Fitting a minibinder to a helical face of the protease Prp

The site posed a problem of shape and water. It was an almost entirely helical surface, rich in small and aliphatic side chains, with polar groups scattered among them. Covering such a surface displaces water from nonpolar atoms, which is favorable, but it also strips water from polar atoms, which then need other partners. The target was the ribosomal processing cysteine protease Prp from a Clostridiales bacterium, possibly a single domain of it, and the binder was a miniprotein of 77 residues.

Target sequence: MIRVFVQYGQDGLIREFAVKGHAGHGEAGRDIVCAAVSAVAQTAVIGLTDVVGICPKMVQKDGLLHCILPDGMSEREQAMAGTVLRTMFAGLKSIKCGYPNLLSIVEREVD

Starting binder sequence: GKSFDEVDFKNKDDVRRYARQLLEQVEDRDGKRAKLARIILRIFLFMLELVDGKNFPRFISKAAPPTLKAAKKAINQ

The two are predicted to dock like this:
């Protein structure tokens, strides 16, 4: 199972996300779902670094992609990063709708 | 239409045209694979329009080939 985590900030923008899991062995369709999730998430990260121009905290190892937006972003950077991440998340939710047993999504608001 | 190997990944219009070509192949299809391909392609096309001219080469070199390969795999398997 692929696990997706999203943390919102007080402004309602996504501030952090994580994608964890491996393509399961033996089940048809898992490889293509993993490829789709990876493509969507990695495209979003590249959008943050190479289009928005911010430097998030990143971990990418052992089937984990973890991304935390930096402090001190300008209003323009926040708006652009928000758009990128909301688009990514809409895509991940759509994948879950088609493959509900392969994807788990958890959203967390500010405590 | 073009094959993946014929796409000029340095040309935004060529990349957009190929992505739209793939989307057209699956727009009318039923099934989970077609839906998956549409999700990948629509997100990619949205992000492609966010990229300005200065950032396009970096975005394309990093994101477009693996993304379009994933969409093609979903369409053709």
């Amino acid at each position: 199972m692929i696990r997706v985590f999203v943390q919102y900030g007080q402004d309602g923008l996504i501030r952090e996300f994580a994608v964890k899991g491996h393509a399961g062995h033996g089940e048809a369709g898992r490889d293509i779902v993993c490829a789709a999730v990876s493509a969507v998430a990695q495209t979003a990260v590249i959008g943050l670094t190479d289009v928005v121009g911010i430097c998030p905290k990143m971990v990418q190892k052992d089937g984990l992609l973890h991304c935390i937006l930096p402090d001190g972003m300008s209003e323009r950077e926040q708006a652009m990063a928000g758009t990128v991440l909301r688009t990514m998340f809409a895509g991940l939710k759509s994948i879950k709708c088609g493959y509900p047993n392969l994807l788990s999504i958890v959203e967390r608001e500010v405590d | 239409g073009k094959s993946f190997d014929e796409v000029d990944f340095k040309n935004k219009d060529d990349v957009r045209r190929y992505a739209r070509q793939l989307l057209e192949q699956v727009e009318d299809r039923d099934g989970k694979r077609a839906k998956l391909a549409r999700i990948i392609l629509r997100i990619f096309l949205f992000m492609l329009e966010l990229v300005d001219g200065k950032n396009f080469p970096r975005f394309i070199s990093k994101a477009a080939p693996p993304t379009l390969k994933a969409a093609k795999k979903a369409i053709n398997q």

Binding was never measured, and every structure and outcome here came from a computational prediction. Each candidate carried one mutation in the binder and was compared with the parent, meaning the best design up to that point. The first parent was the starting design, which the calculation could not place on the target with confidence.

Candidate 1. I40D was disfavored by the calculation. It replaced a branched hydrocarbon in the binder's second helix with a short, negatively charged side chain. Aspartate is costly to bury and a poor helix former, and either property might have mattered. Neither design had a reliable placement, however, so no contacts could support an explanation. The mutation was dropped.

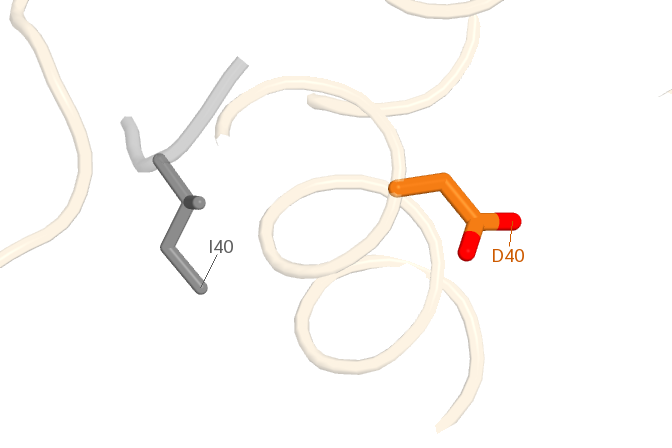
Close-up of I40D, with the old side chain in gray and the new one in orange; target residues, blue in these views, are here too distant to be drawn. Throughout, dashed lines are the polar contacts of just the one model drawn; some don't hold up in repeat predictions, and the text doesn't count them.

Candidate 2. D30G ranked about level with the parent. It removed a charge from a binder loop and gave the backbone more freedom. The binding mode stayed uncertain, so the tie revealed little about this loop, and Asp30 was retained.

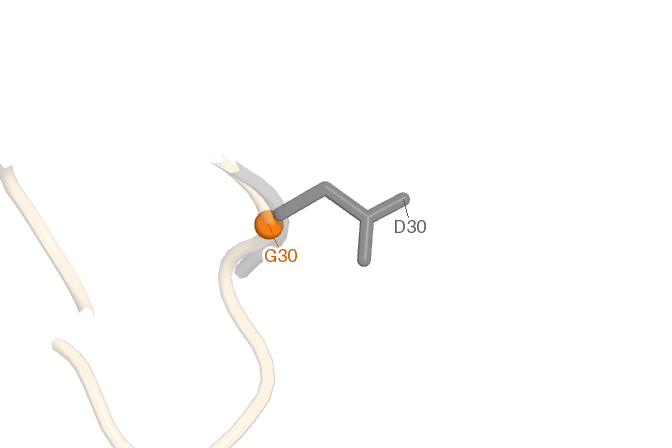
Close-up of D30G, with no target residue near enough to be drawn.

Candidate 3. L36Y ranked lower. A compact aliphatic side chain on the second helix became a broad aromatic ring tipped with a hydroxyl. The ring may have been harder to accommodate, but that was only a guess while both complexes were poorly defined. The binder kept Leu36.

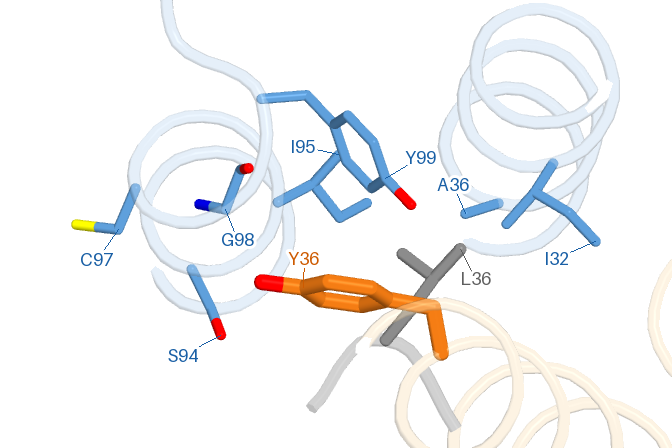
Close-up of L36Y with nearby target residues, including Ile32, Ala36, Ile95 and Tyr99.

Candidate 4. I40L was predicted to be harmless but brought no gain. Leucine has the same atoms as isoleucine, with the branch one carbon farther from the backbone. The tie suggested that binder position 40 tolerated this change of shape, although the placement remained unresolved. The parent was unchanged.

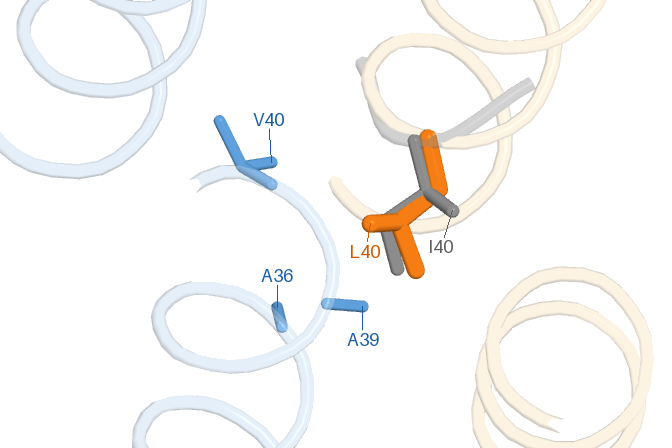
Close-up of I40L with target residues Ala36, Ala39 and Val40.

Candidate 5. With L36H, predicted affinity was lower. Histidine is smaller than tyrosine, but it is also flat and has polar atoms that need partners. Again there were no trustworthy contacts to read. Both rings had fared worse than leucine, hinting that binder position 36 preferred an aliphatic shape, and the mutation was discarded.

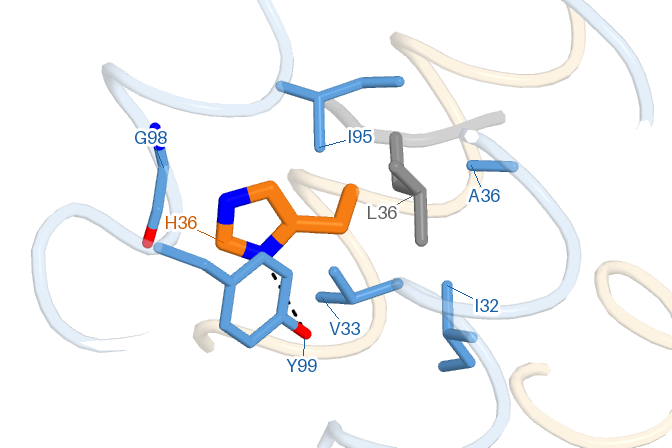
Close-up of L36H with nearby target residues, including Ile32, Val33, Ala36, Ile95 and Tyr99.

Candidate 6. L50F left the ranking essentially unchanged. Farther along the second helix, it enlarged a hydrophobic side chain without adding polarity. The extra surface did not settle the binder into a credible position, and Leu50 stayed.

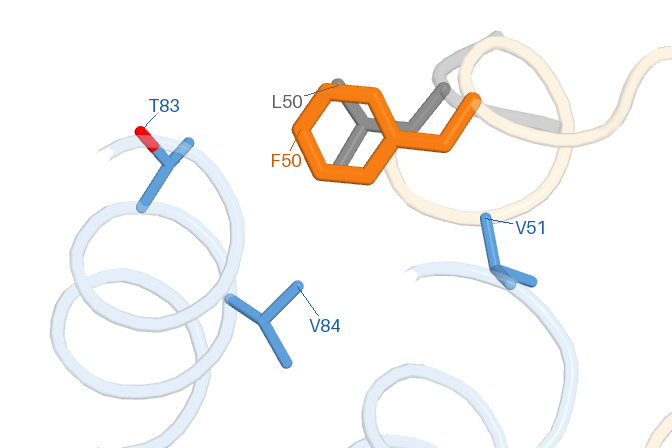
Close-up of L50F with target residues Val51, Thr83 and Val84.

Candidate 7. I40F was predicted to be harmful. Phenylalanine kept binder position 40 nonpolar but made it larger and more rigid. Since leucine had been tolerated and aspartate had not, the position seemed to want a hydrocarbon of moderate size. That inference rested on rankings alone, because the docking was still uncertain. Ile40 was retained.

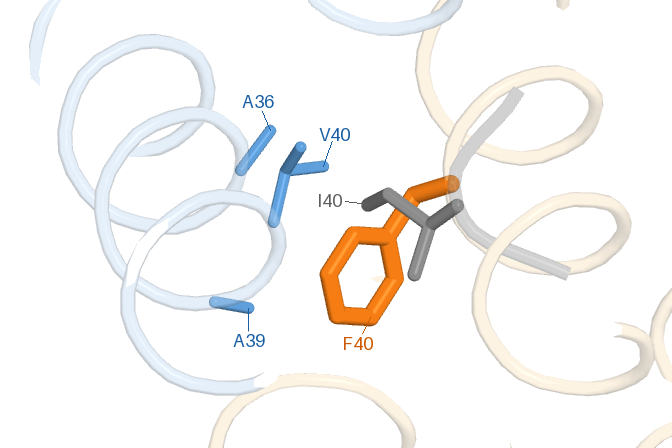
Close-up of I40F with target residues Ala36, Ala39 and Val40.

Candidate 8. A74E ranked worse. It put a longer, negatively charged side chain in place of a methyl group on the binder's third helix. With no dependable model of either complex, the cause could not be traced to any contact. The starting design remained the parent.

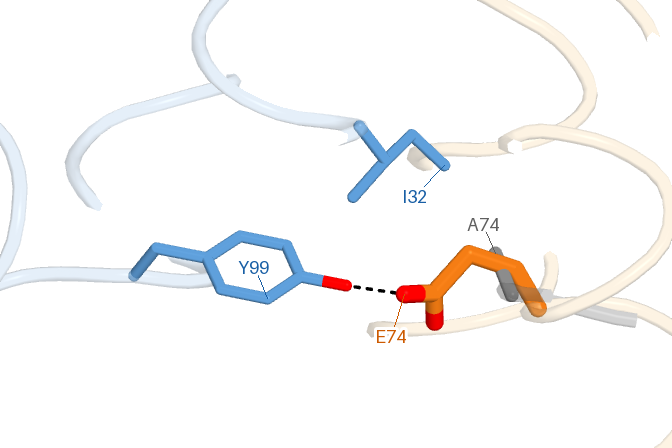
Close-up of A74E with target residues Ile32 and Tyr99.

Candidate 9. I39T was favored by the calculation, and the binder now took up a well-defined position on the target. The old Ile39, on the second helix, had no contacts that could be trusted. Thr39 rested against the target's Gly91 and formed a hydrogen bond with its Ser94. Threonine is branched like isoleucine but is smaller and carries a hydroxyl, so it plausibly suited a spot where a bare glycine surface adjoined a polar side chain. A hydrogen bond also demands a particular geometry, which may have helped select one arrangement of the two proteins. This candidate became the parent.

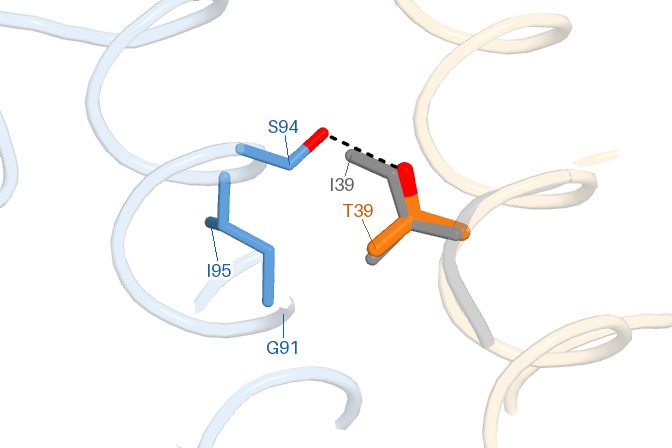
Close-up of I39T with target residues Gly91, Ser94 and Ile95.

Candidate 10. L36M ranked lower than the new parent. The binder's Leu36 had nestled among the target's Ile32, Val33, Ala36, Ile95 and Tyr99, and with methionine the whole complex became uncertain again. Methionine is hydrophobic and similar in size, but it is unbranched and more flexible. Taken with the tyrosine and histidine results, this suggested that the pocket needed leucine's compact, forked shape as well as its nonpolar character. Leu36 was kept.

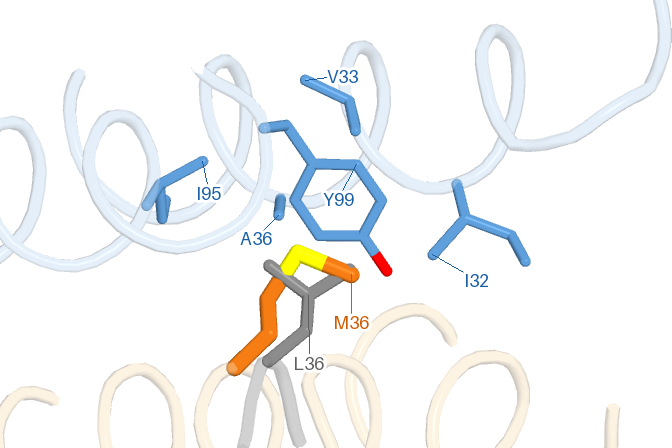
Close-up of L36M with target residues Ile32, Val33, Ala36, Ile95 and Tyr99.

Candidate 11. V51L raised predicted affinity by a large margin. The binder's Val51, near the end of the second helix, had touched only the target residue that happened to share its name, Val51. Leucine kept that contact and also reached the target's Gly47 and Val84. Its extra carbon probably let it fill the space that a glycine leaves on a helix surface. The surroundings shifted too: the binder's Leu50 met target Thr83 and Val84, and its Phe59 met target Gly47. Meanwhile binder Phe46, Asn55 and Thr67 lost their packing against target Thr83, Asp50 and Ala39, respectively. The gain may therefore have reflected better seating of this whole region. V51L was carried forward with I39T.

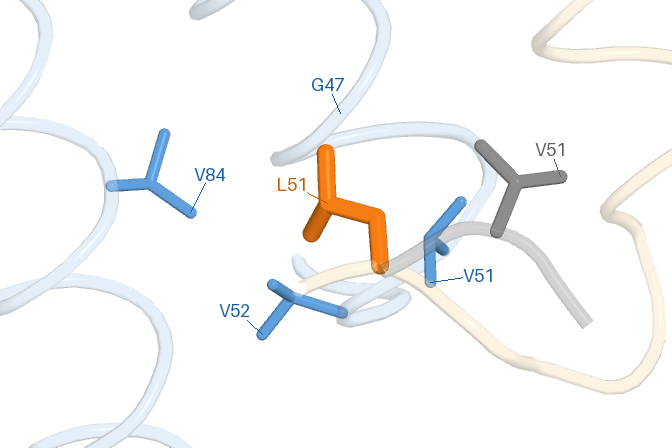
Close-up of V51L with target residues Gly47, Val51, Val52 and Val84.

Candidate 12. K32P was disfavored in the prediction. At the start of the binder's second helix, lysine and proline both lay against the target's Tyr99 and made a backbone hydrogen bond to it, so the local contacts did not explain the result. The one loss was distant, between binder Leu51 and target Val84. Proline's rigid ring might have nudged the helix, but this was speculative. Lys32 stayed.

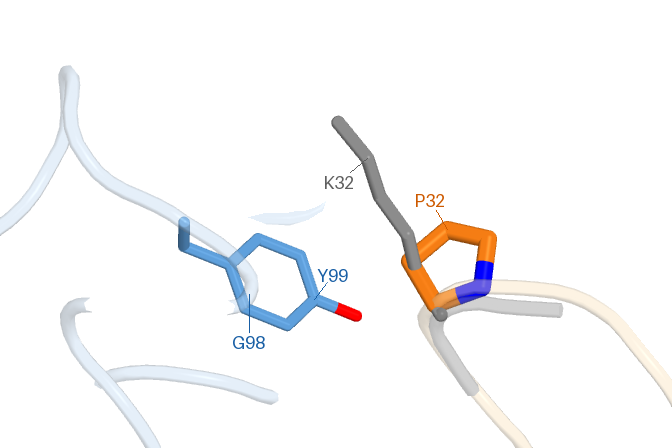
Close-up of K32P with target residues Gly98 and Tyr99.

Candidate 13. T39N ranked far worse. The binder's Thr39 had both packed against target Gly91 and hydrogen-bonded to target Ser94, whereas asparagine offered only a hydrogen bond to the Gly91 backbone. Elsewhere, the binder's Asn55 replaced its Arg58 in packing against target Asp50. One hydrogen bond was evidently no substitute for another. Isoleucine had been branched but nonpolar, and asparagine was polar but differently shaped, so threonine's advantage seemed to lie in combining close fit with a well-placed hydroxyl. Thr39 was preserved.

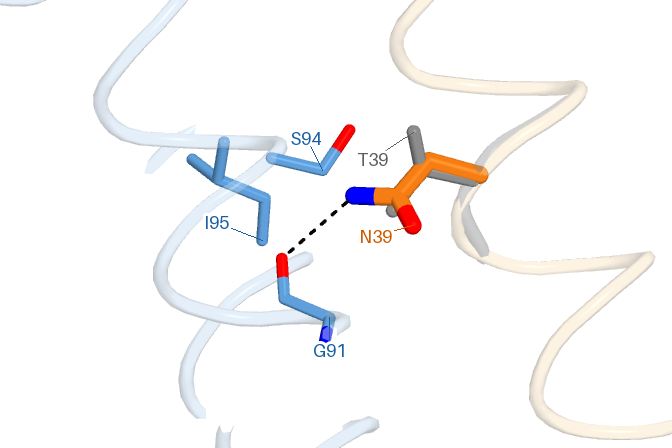
Close-up of T39N with target residues Gly91, Ser94 and Ile95.

Candidate 14. F46Q was predicted to be helpful. Phe46, on the binder's second helix, had lain against the target's Thr87, which glutamine only grazed. The binder's Leu50 now packed against Thr87 and gave up target Val84, while binder Arg58 lost its packing against target Asp50. These exchanges did not clearly account for the improvement. Position 46 may have lain at the rim of the interface, where a polar side chain could face water and leave room for Leu50. F46Q joined the parent.

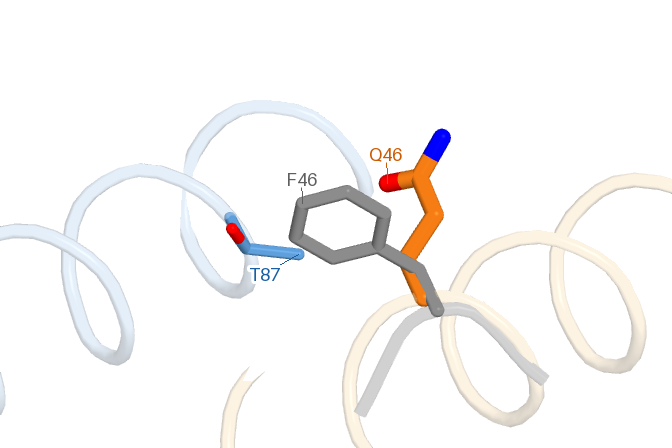
Close-up of F46Q with target residue Thr87.

Candidate 15. A70G lowered predicted affinity sharply. The methyl group of Ala70, on the binder's third helix, had pressed against the target's Ala35, and without it the binder could no longer be placed reliably. Glycine probably both left a gap between closely approaching helices and loosened the binder's own helix, although this candidate could not separate the two effects. Ala70 was retained.

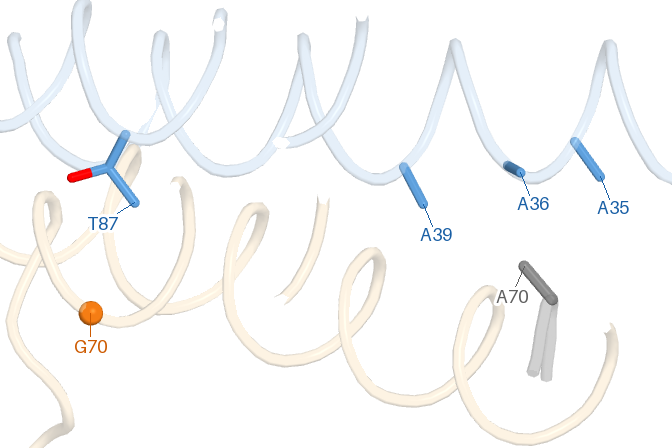
Close-up of A70G with target residues Ala35, Ala36, Ala39 and Thr87.

Candidate 16. I43L ranked below the parent. Ile43, in the middle of the binder's second helix, had touched the target's Val40, Thr87 and Gly91. Leucine kept the first two but missed Gly91, and the binder's Thr39 lost its packing there as well. A new contact between binder Gln77 and target Ile32 did not compensate. Branching close to the backbone apparently helped cover the glycine, so the same swap that had been neutral at position 40 was costly here. The parent stood.

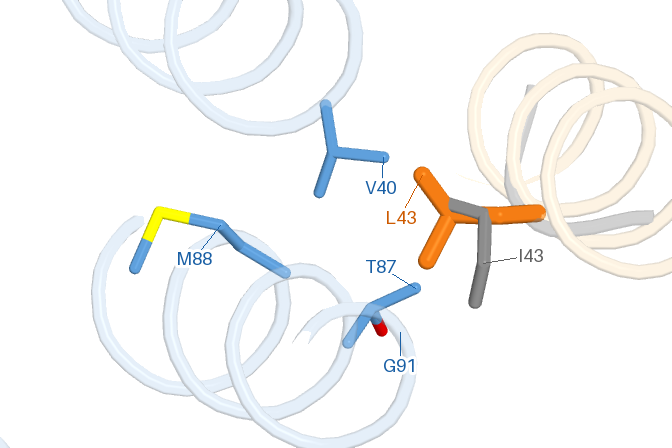
Close-up of I43L with target residues Val40, Thr87, Met88 and Gly91.

The best design overall was candidate 14, which combined I39T, F46Q and V51L. It ranked far higher than the starting design, and its interface was predicted with confidence.

Final binder sequence: GKSFDEVDFKNKDDVRRYARQLLEQVEDRDGKRAKLARTILRIFLQMLELLDGKNFPRFISKAAPPTLKAAKKAINQ

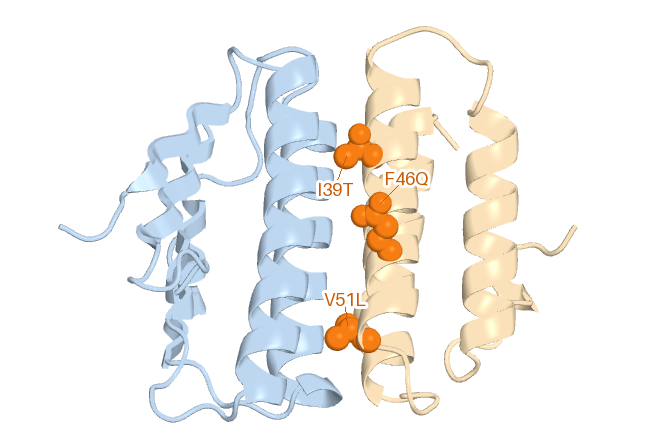
The whole final complex, with the target in pale blue, the binder in pale orange and the side chains that differ from the start as orange spheres.

For this target, the predictions favored a closely fitted, mostly aliphatic stripe along the binder's second helix. It called for leucine at 36 in the pocket formed by target Ile32, Val33, Ala36, Ile95 and Tyr99, isoleucine or leucine at 40 beside target Ala36, isoleucine at 43 against target Gly91, and leucine at 51 reaching target Gly47, Val51 and Val84. Threonine at 39 provided the preferred polar link to target Ser94, glutamine was preferred to phenylalanine at 46, and alanine at 70 supported the third helix against target Ala35.

Other binder residues contributed to the modelled interface without being varied. Met47 packed among target Thr43, Ala44, Val84, Thr87 and Met88, and Phe59 covered target Thr43, Ile46, Gly47 and Val51. Thr67 hydrogen-bonded to target Thr43, while Arg58 and Lys62 formed salt bridges with target Asp50.

The predictions argued against rings or methionine at binder position 36, aspartate or phenylalanine at 40, leucine at 43, proline at 32, glutamate at 74 and, most strongly, asparagine at 39 and glycine at 70. They favored side chains matched in length and branching to the target's small residues, with polar groups placed where they had a suitable partner or could probably remain in water.